The binder covers a largely helical surface of a bacterial carboxymuconolactone decarboxylase-like domain-containing protein, where aromatic and aliphatic side chains lie among charged ones, including several arginines. Every structure and effect described here is a prediction, and none rests on a binding measurement.

Target sequence: MKTFRRRIYHGPADLRADFSYISQHRTLVRRAMRELISHAFRERLMLVVTEVNGCRYCSYYHAREALKSGISSAELAALLAGQIPADAPAGEHVALAYAQHWAETDAHPDPEAVQKLIETYGEEKAAAIDLILRMIRVGNLLGNTADYLLYRLSFGRLGVRENEAQFSV

Starting minibinder, 78 residues: MDFFGDIDEETRRRFRRFLDSFDMDDEEDIEEMVEVIMRVFGINDAEALRALVRFMRDNDPDGLDDLRRFLRFFLDVA

This is the structural model for those sequences.
Amino acid sequence: MKTFRRRIYHGPADLRADFSYISQHRTLVRRAMRELISHAFRERLMLVVTEVNGCRYCSYYHAREALKSGISSAELAALLAGQIPADAPAGEHVALAYAQHWAETDAHPDPEAVQKLIETYGEEKAAAIDLILRMIRVGNLLGNTADYLLYRLSFGRLGVRENEAQFSV
Amino acid sequence: MDFFGDIDEETRRRFRRFLDSFDMDDEEDIEEMVEVIMRVFGINDAEALRALVRFMRDNDPDGLDDLRRFLRFFLDVA
């Protein structure tokens, strides 16, 4: 039997919480996108989160966006393998490690990790990084939830990634 | 818009007008909502998104309206 293992939205409250938080921070979202976080930095953060959540659509889309932002093919390959590239800018390493931990904890990071992010980047840039992670989480979970529904409606034939499929021995 | 792809300004205006008048009981509007989600989030699977949108219409219409408002927000800020 095929199993679905990716993170999804389980109910309307989870979905509404993500929308509400991001929507309450319109000014910071705009500043994060235009001033505080470069295109390449944003795409690295998004790919780190996407690889943990497993959204195949977002992985494909943001891999292309990463290349357009100037991220090398070697760096991209590391990101898609779930690794933080050694040649990513040194100033981003704390944020990329944070993004991985944030995604692994389902958006409930340890308080010590949050504090280190703030100490490293200051409150405003740390909050901008946090918003970027929340925005890609919405895309990841919508894509995975759509796949999950297709999986259920097709009795397990559709909506799965190849590494989720079970095969008869 | 730099966040989720290259949606030109004409298309953004069209999507905003559509989202302001979205009728979840209209199947043509369901198909247009699928396209909006595909373009905004880069989720290029119309069959999967149709399943999602119809599920929300039938089981969580308030959540679908929340998604509509969130998409409207994204087209404004990004």

Initially, binder helix 4 lies along target F19, I22 and R26, helix 3 meets target A146, L149 and L150, and the N-terminal loop reaches target M33, M46 and Y61. Each mutant is compared with the parent sequence, the best design at that point.

## Mutant 1: D66V and L67M

With D66V and L67M in helix 4, predicted affinity falls sharply. Both new side chains still touch target F19, but valine can only rest against target R16, where aspartate forms a salt bridge. Elsewhere, binder D6 loses its bridge to target K68, and binder V77 leaves target R26. Lost charge pairing is a plausible cause, although neither replacement is tested alone.

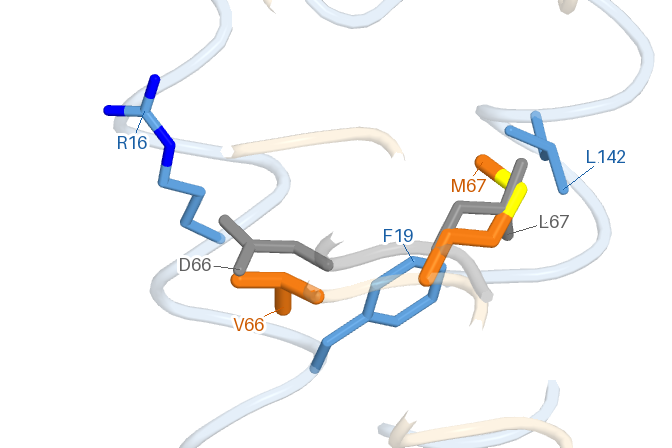
D66V and L67M near target R16, F19 and L142, with old side chains gray, new ones orange and target residues blue. The close-ups each come from a single predicted structure, whose polar contacts are dashed; the text goes by what most predictions agree on, which may be fewer bonds.

## Mutant 2: F4I and F55I

The pair F4I and F55I gives much lower predicted affinity. In the parent sequence, loop residue F4 touches target H62 and hydrogen-bonds through its backbone to target Y61, while F55 in helix 3 meets target L149. The mutant cannot be placed reliably, so any loss of reach from the shorter, branched isoleucines remains conjecture.

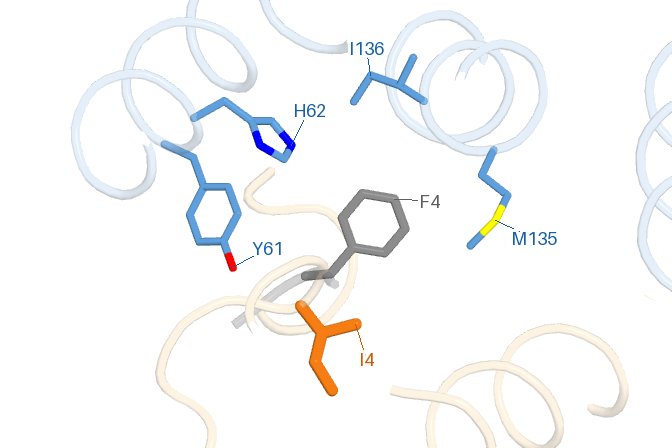
F4I with target Y61, H62, M135 and I136.

## Mutant 3: A48E and D66A

When A48E accompanies D66A, predicted affinity falls steeply, and no dependable binding mode emerges. Binder A48 in helix 3 originally sits against target A146 and L150, a nonpolar spot beside target D147 that probably suits glutamate poorly. D66A also removes the carboxylate that pairs with target R16. Either change could be responsible.

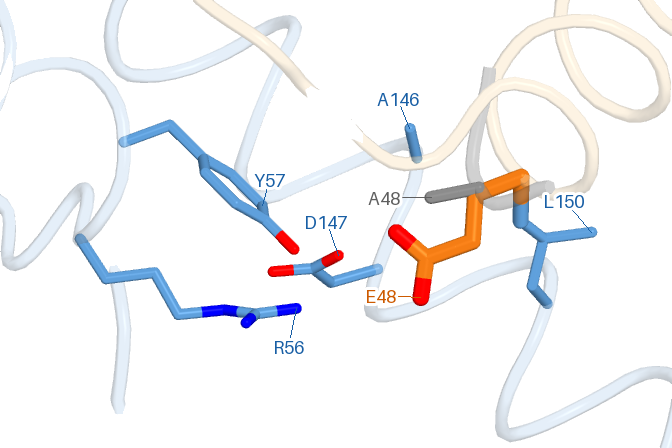
A48E among target R56, Y57, A146, D147 and L150.

## Mutant 4: L49F

The single replacement L49F in helix 3 leaves predicted affinity far lower. Leucine only grazes target A146, whereas phenylalanine lies against both it and target Y57. However, binder I43 loses contact with target G143, and binder F3 with target R42. The larger ring may make its contacts at the cost of displacing neighboring parts of the interface.

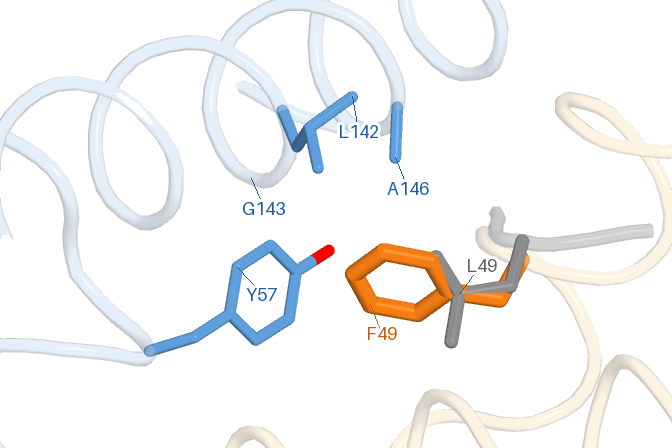
L49F beside target Y57, L142, G143 and A146.

## Mutant 5: F4L

Predicted affinity is essentially unchanged by F4L. Leucine makes no persistent contact, so the packing against target H62 disappears, as do the backbone hydrogen bonds from binder positions 4 and 5 to target Y61. These interactions appear to contribute little in this arrangement of the loop. The parent sequence keeps F4.

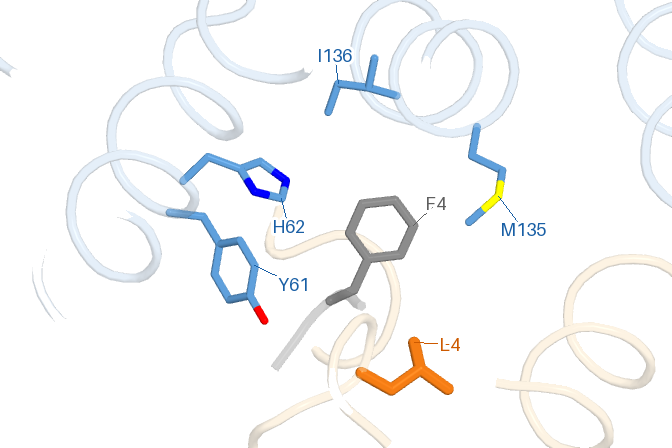
F4L with target Y61, H62, M135 and I136.

## Mutant 6: F3N, D45N and A48P

Combining F3N, D45N and A48P gives higher predicted affinity, and all three are carried forward. Neither asparagine holds a lasting contact. Position 3 gives up a hydrophobic patch, but binder F4 moves onto two of its residues, target M33 and M135. D45N sacrifices a salt bridge to target R56 and a hydrogen bond to target Y57, while removing a negative charge near target D147.

Proline, often well tolerated near the start of a helix, keeps the alanine's contacts and adds target D147. Binder D60 also gains a salt bridge to target R16. Relieved repulsion and repacking may both help, but their shares cannot be separated.

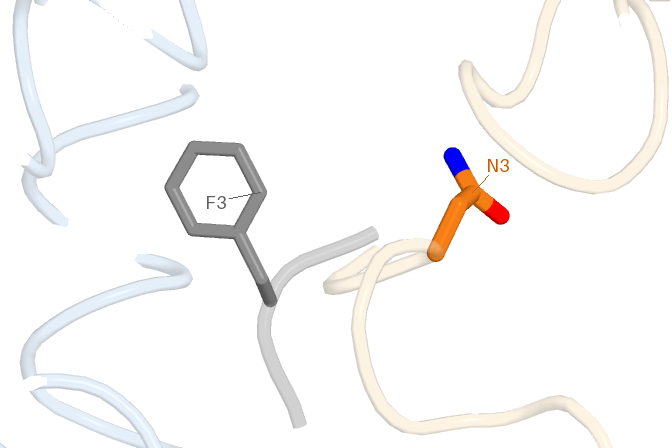
F3N, with the old binder superimposed on the new pose and no target residue near enough to draw.

## Mutant 7: P48I and F70Y

After P48I and F70Y, predicted affinity is much lower, and the modelled complex is too uncertain to interpret. In the parent sequence, P48 fits against target A146, D147 and L150, and F70 in helix 4 against target F19 and I22. Isoleucine may crowd the first site, or the tyrosine hydroxyl may lack a partner in the second.

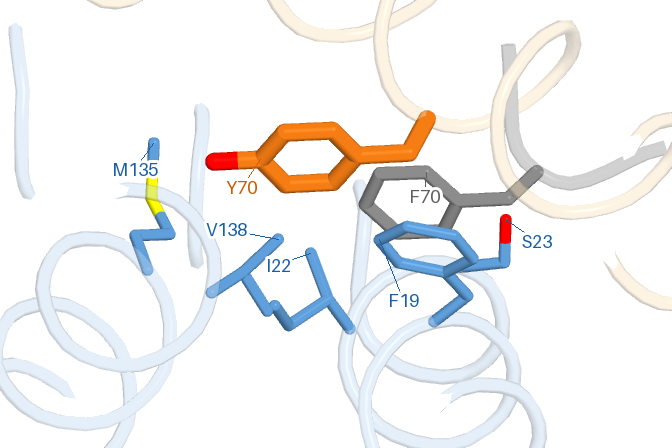
F70Y amid target F19, I22, S23, M135 and V138.

## Mutant 8: D2L and L67A

D2L together with L67A brings a large fall in predicted affinity. Leucine cannot maintain the salt bridge between binder D2 and target R42, and alanine has much less surface than L67 to offer target F19. Both losses are reasonable explanations, but there is no trustworthy pose against which to check them.

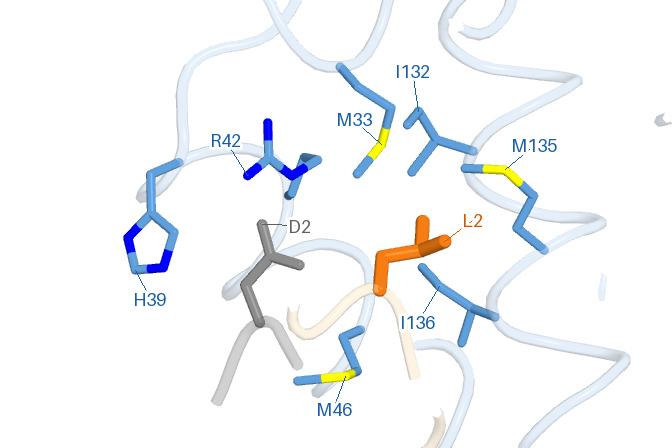
D2L, overlaid on the earlier pose, with target residues including M33, H39, R42 and M46.

## Mutant 9: I43N and D60L

Predicted affinity falls markedly with the loop replacements I43N and D60L. Position 43 only skims the surface around target G143, both before and after. Leucine at 60 touches target P12 but forfeits the salt bridge to target R16, and binder D66 stops packing against that arginine. A looser hold on target R16 may explain the result, as may an unpaired amide at 43.

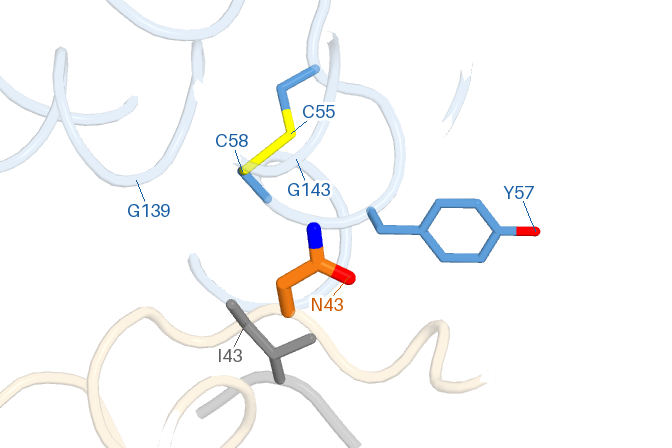
I43N near target C55, Y57, C58, G139 and G143.

## Mutant 10: L67F

L67F alone makes predicted affinity far lower. The ring retains the contact with target F19 and adds target L142, yet binder D66 no longer packs against target R16, and binder V77 loses a backbone hydrogen bond to target R34. These changes along helix 4 suggest that the extra bulk disturbs how the helix sits.

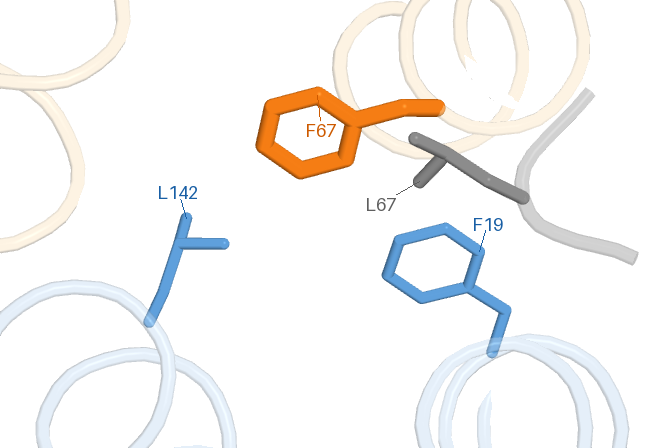
L67F next to target F19 and L142.

## Mutant 11: I43A, D66Q and V77Y

For I43A, D66Q and V77Y together, predicted affinity falls a long way, and the binder's placement is unresolved. Alanine shortens a side chain that scarcely reaches the target, and glutamine removes a charge paired with target R16. Tyrosine adds bulk where valine meets target R26, V29 and R30. The loss cannot be assigned to any one of them.

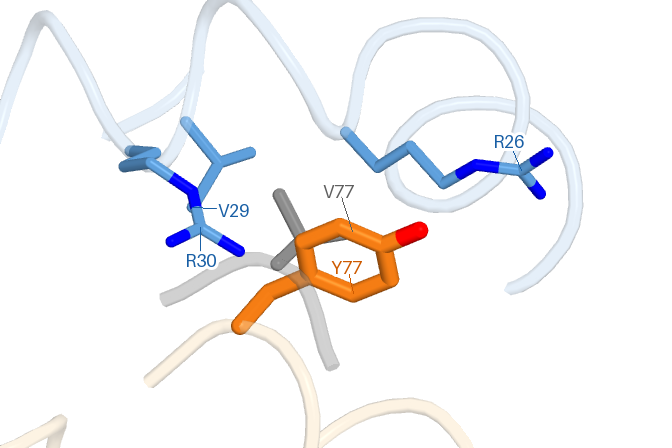
V77Y alongside target R26, V29 and R30.

## Mutant 12: I43L and F74M

With I43L and F74M, predicted affinity rises, and both enter the parent sequence. Isoleucine merely brushes target G139 and G143, whereas leucine settles against target C58 and G143. Nearby, binder N45 gains hydrogen bonds to target D147 and the backbone of target G143. In helix 4, methionine preserves the phenylalanine's contact with target M135. Moving the branch point at 43 outward may seat the loop better, although F74M could also contribute.

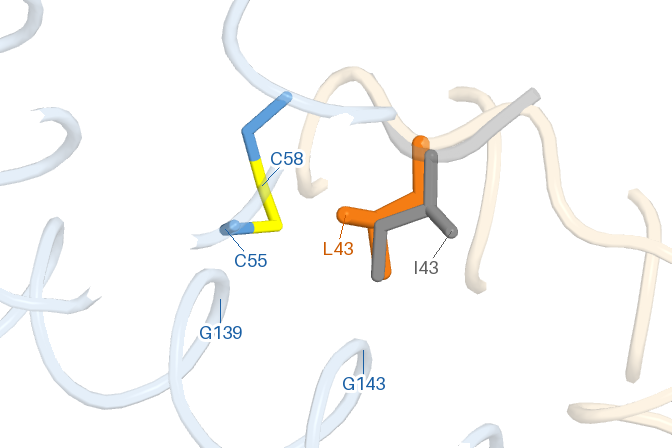
I43L with target C55, C58, G139 and G143, the old binder superimposed on the new pose.

## Mutant 13: G42R

Predicted affinity is higher with the loop replacement G42R, which is retained. Glycine makes only glancing contact with target Y57, C58 and Y61. Arginine forms a salt bridge with target E43, hydrogen-bonds to target H62 and lies along target Y61 and E65. Its length and charge appear to suit this acidic patch well enough to outweigh the nearby positive charge of the target's own R42.

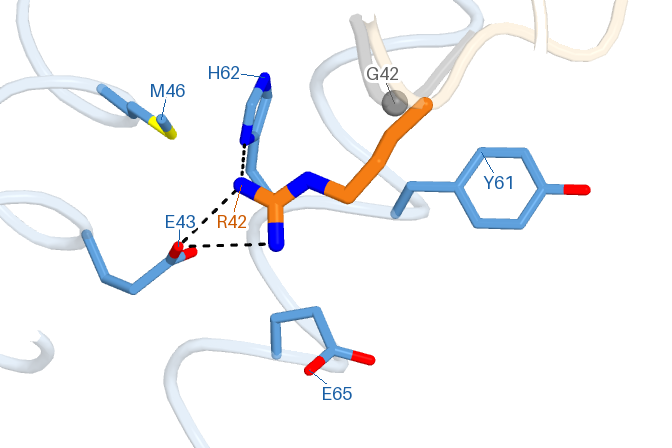
G42R among target E43, M46, Y61, H62 and E65.

## Mutant 14: F41M and V77I

The mutant carrying F41M and V77I has much lower predicted affinity. Binder F41 in helix 2 covers target V138, G139 and L142, and methionine keeps only the first two. Isoleucine at 77 retains target V29 but loses target R26, while binder F73 parts from target V29. Both replacements remain hydrophobic, which suggests that shape matters at one or both sites.

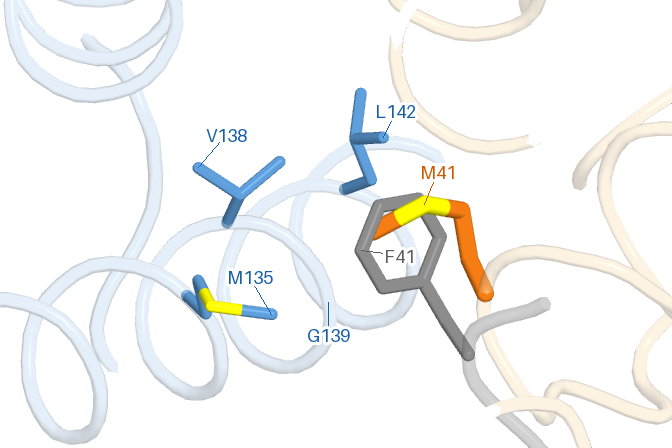
F41M facing target M135, V138, G139 and L142.

## Mutant 15: P48I, F70Q and A78R

Introducing P48I, F70Q and A78R makes predicted affinity fall sharply, with no reliable complex to inspect. Isoleucine again replaces the compact proline against target A146 and L150. Glutamine puts a polar group where F70 meets target F19, I22 and V138, and arginine adds charge at a terminus close to target V29, M33 and M135. Each could be a mismatch with these nonpolar surfaces.

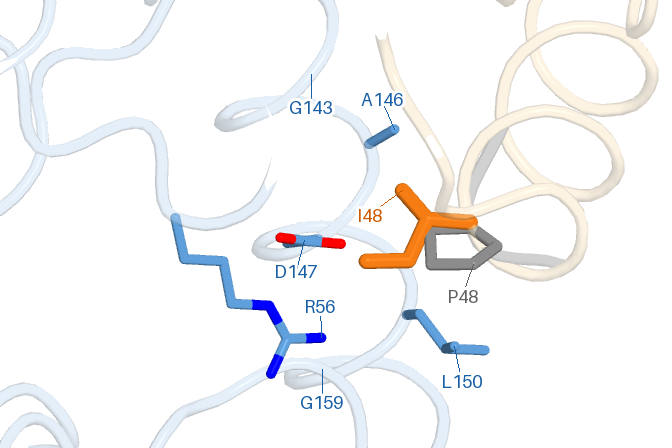
P48I, overlaid on the earlier pose, with target residues including A146, D147 and L150.

## Mutant 16: L43E and F70I

L43E paired with F70I yields far lower predicted affinity. Glutamate brings a charge to the leucine's position against target G143, and isoleucine may be too short to span target F19, I22 and V138 as phenylalanine does. Both readings rest on the contacts of the parent sequence, because the mutant's pose is uncertain.

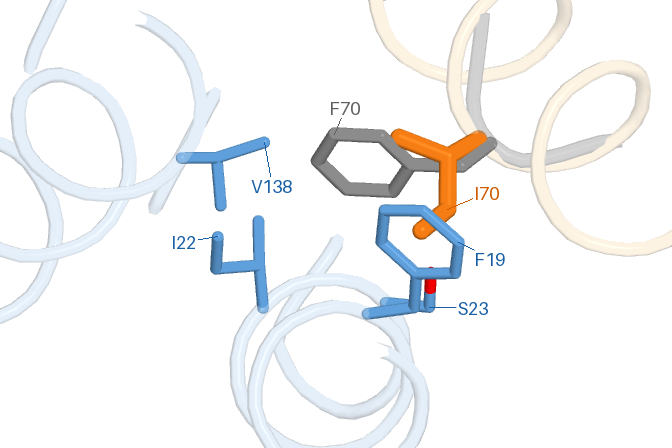
F70I, overlaid on the earlier pose, with target F19, I22, S23 and V138.

## The resulting design

Mutant 13 is the best overall, carrying F3N, G42R, I43L, D45N, A48P and F74M. Its predicted affinity is far higher than that of the starting design, and its interface is modelled with confidence.

Final sequence: MDNFGDIDEETRRRFRRFLDSFDMDDEEDIEEMVEVIMRVFRLNNAEPLRALVRFMRDNDPDGLDDLRRFLRFMLDVA

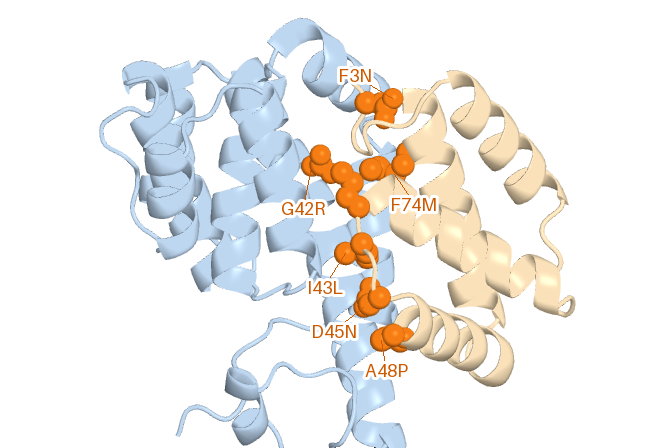
The whole final complex, with the target pale blue, the binder pale orange and side chains that differ from the start as orange spheres.

## What the predictions favor

The predictions favor a closely fitted hydrophobic center. Binder F41 covers target V138, G139 and L142, while binder L67, F70 and F73 line the target helix bearing F19 and I22. Binder F4 and M74 meet target M135, and binder V77 meets target R26 and V29. On helix 3, compact P48 joins L49, L52 and F55 against target A146, L149 and L150.

Around this center, they favor complementary polar groups: acids at binder positions 60 and 66 for target R16, arginine at 42 for target E43, and a neutral amide at 45 for target D147, with leucine at 43 against target G143. Only the arginine's benefit is isolated; the others are inferred from combined replacements.

The clearest changes to avoid are phenylalanines at 49 and 67, each of which adds local contact yet greatly lowers predicted affinity. Combined replacements also argue, less directly, against replacing F70, putting polar residues at 43, placing glutamate or isoleucine at 48, and removing the charges that face target R16.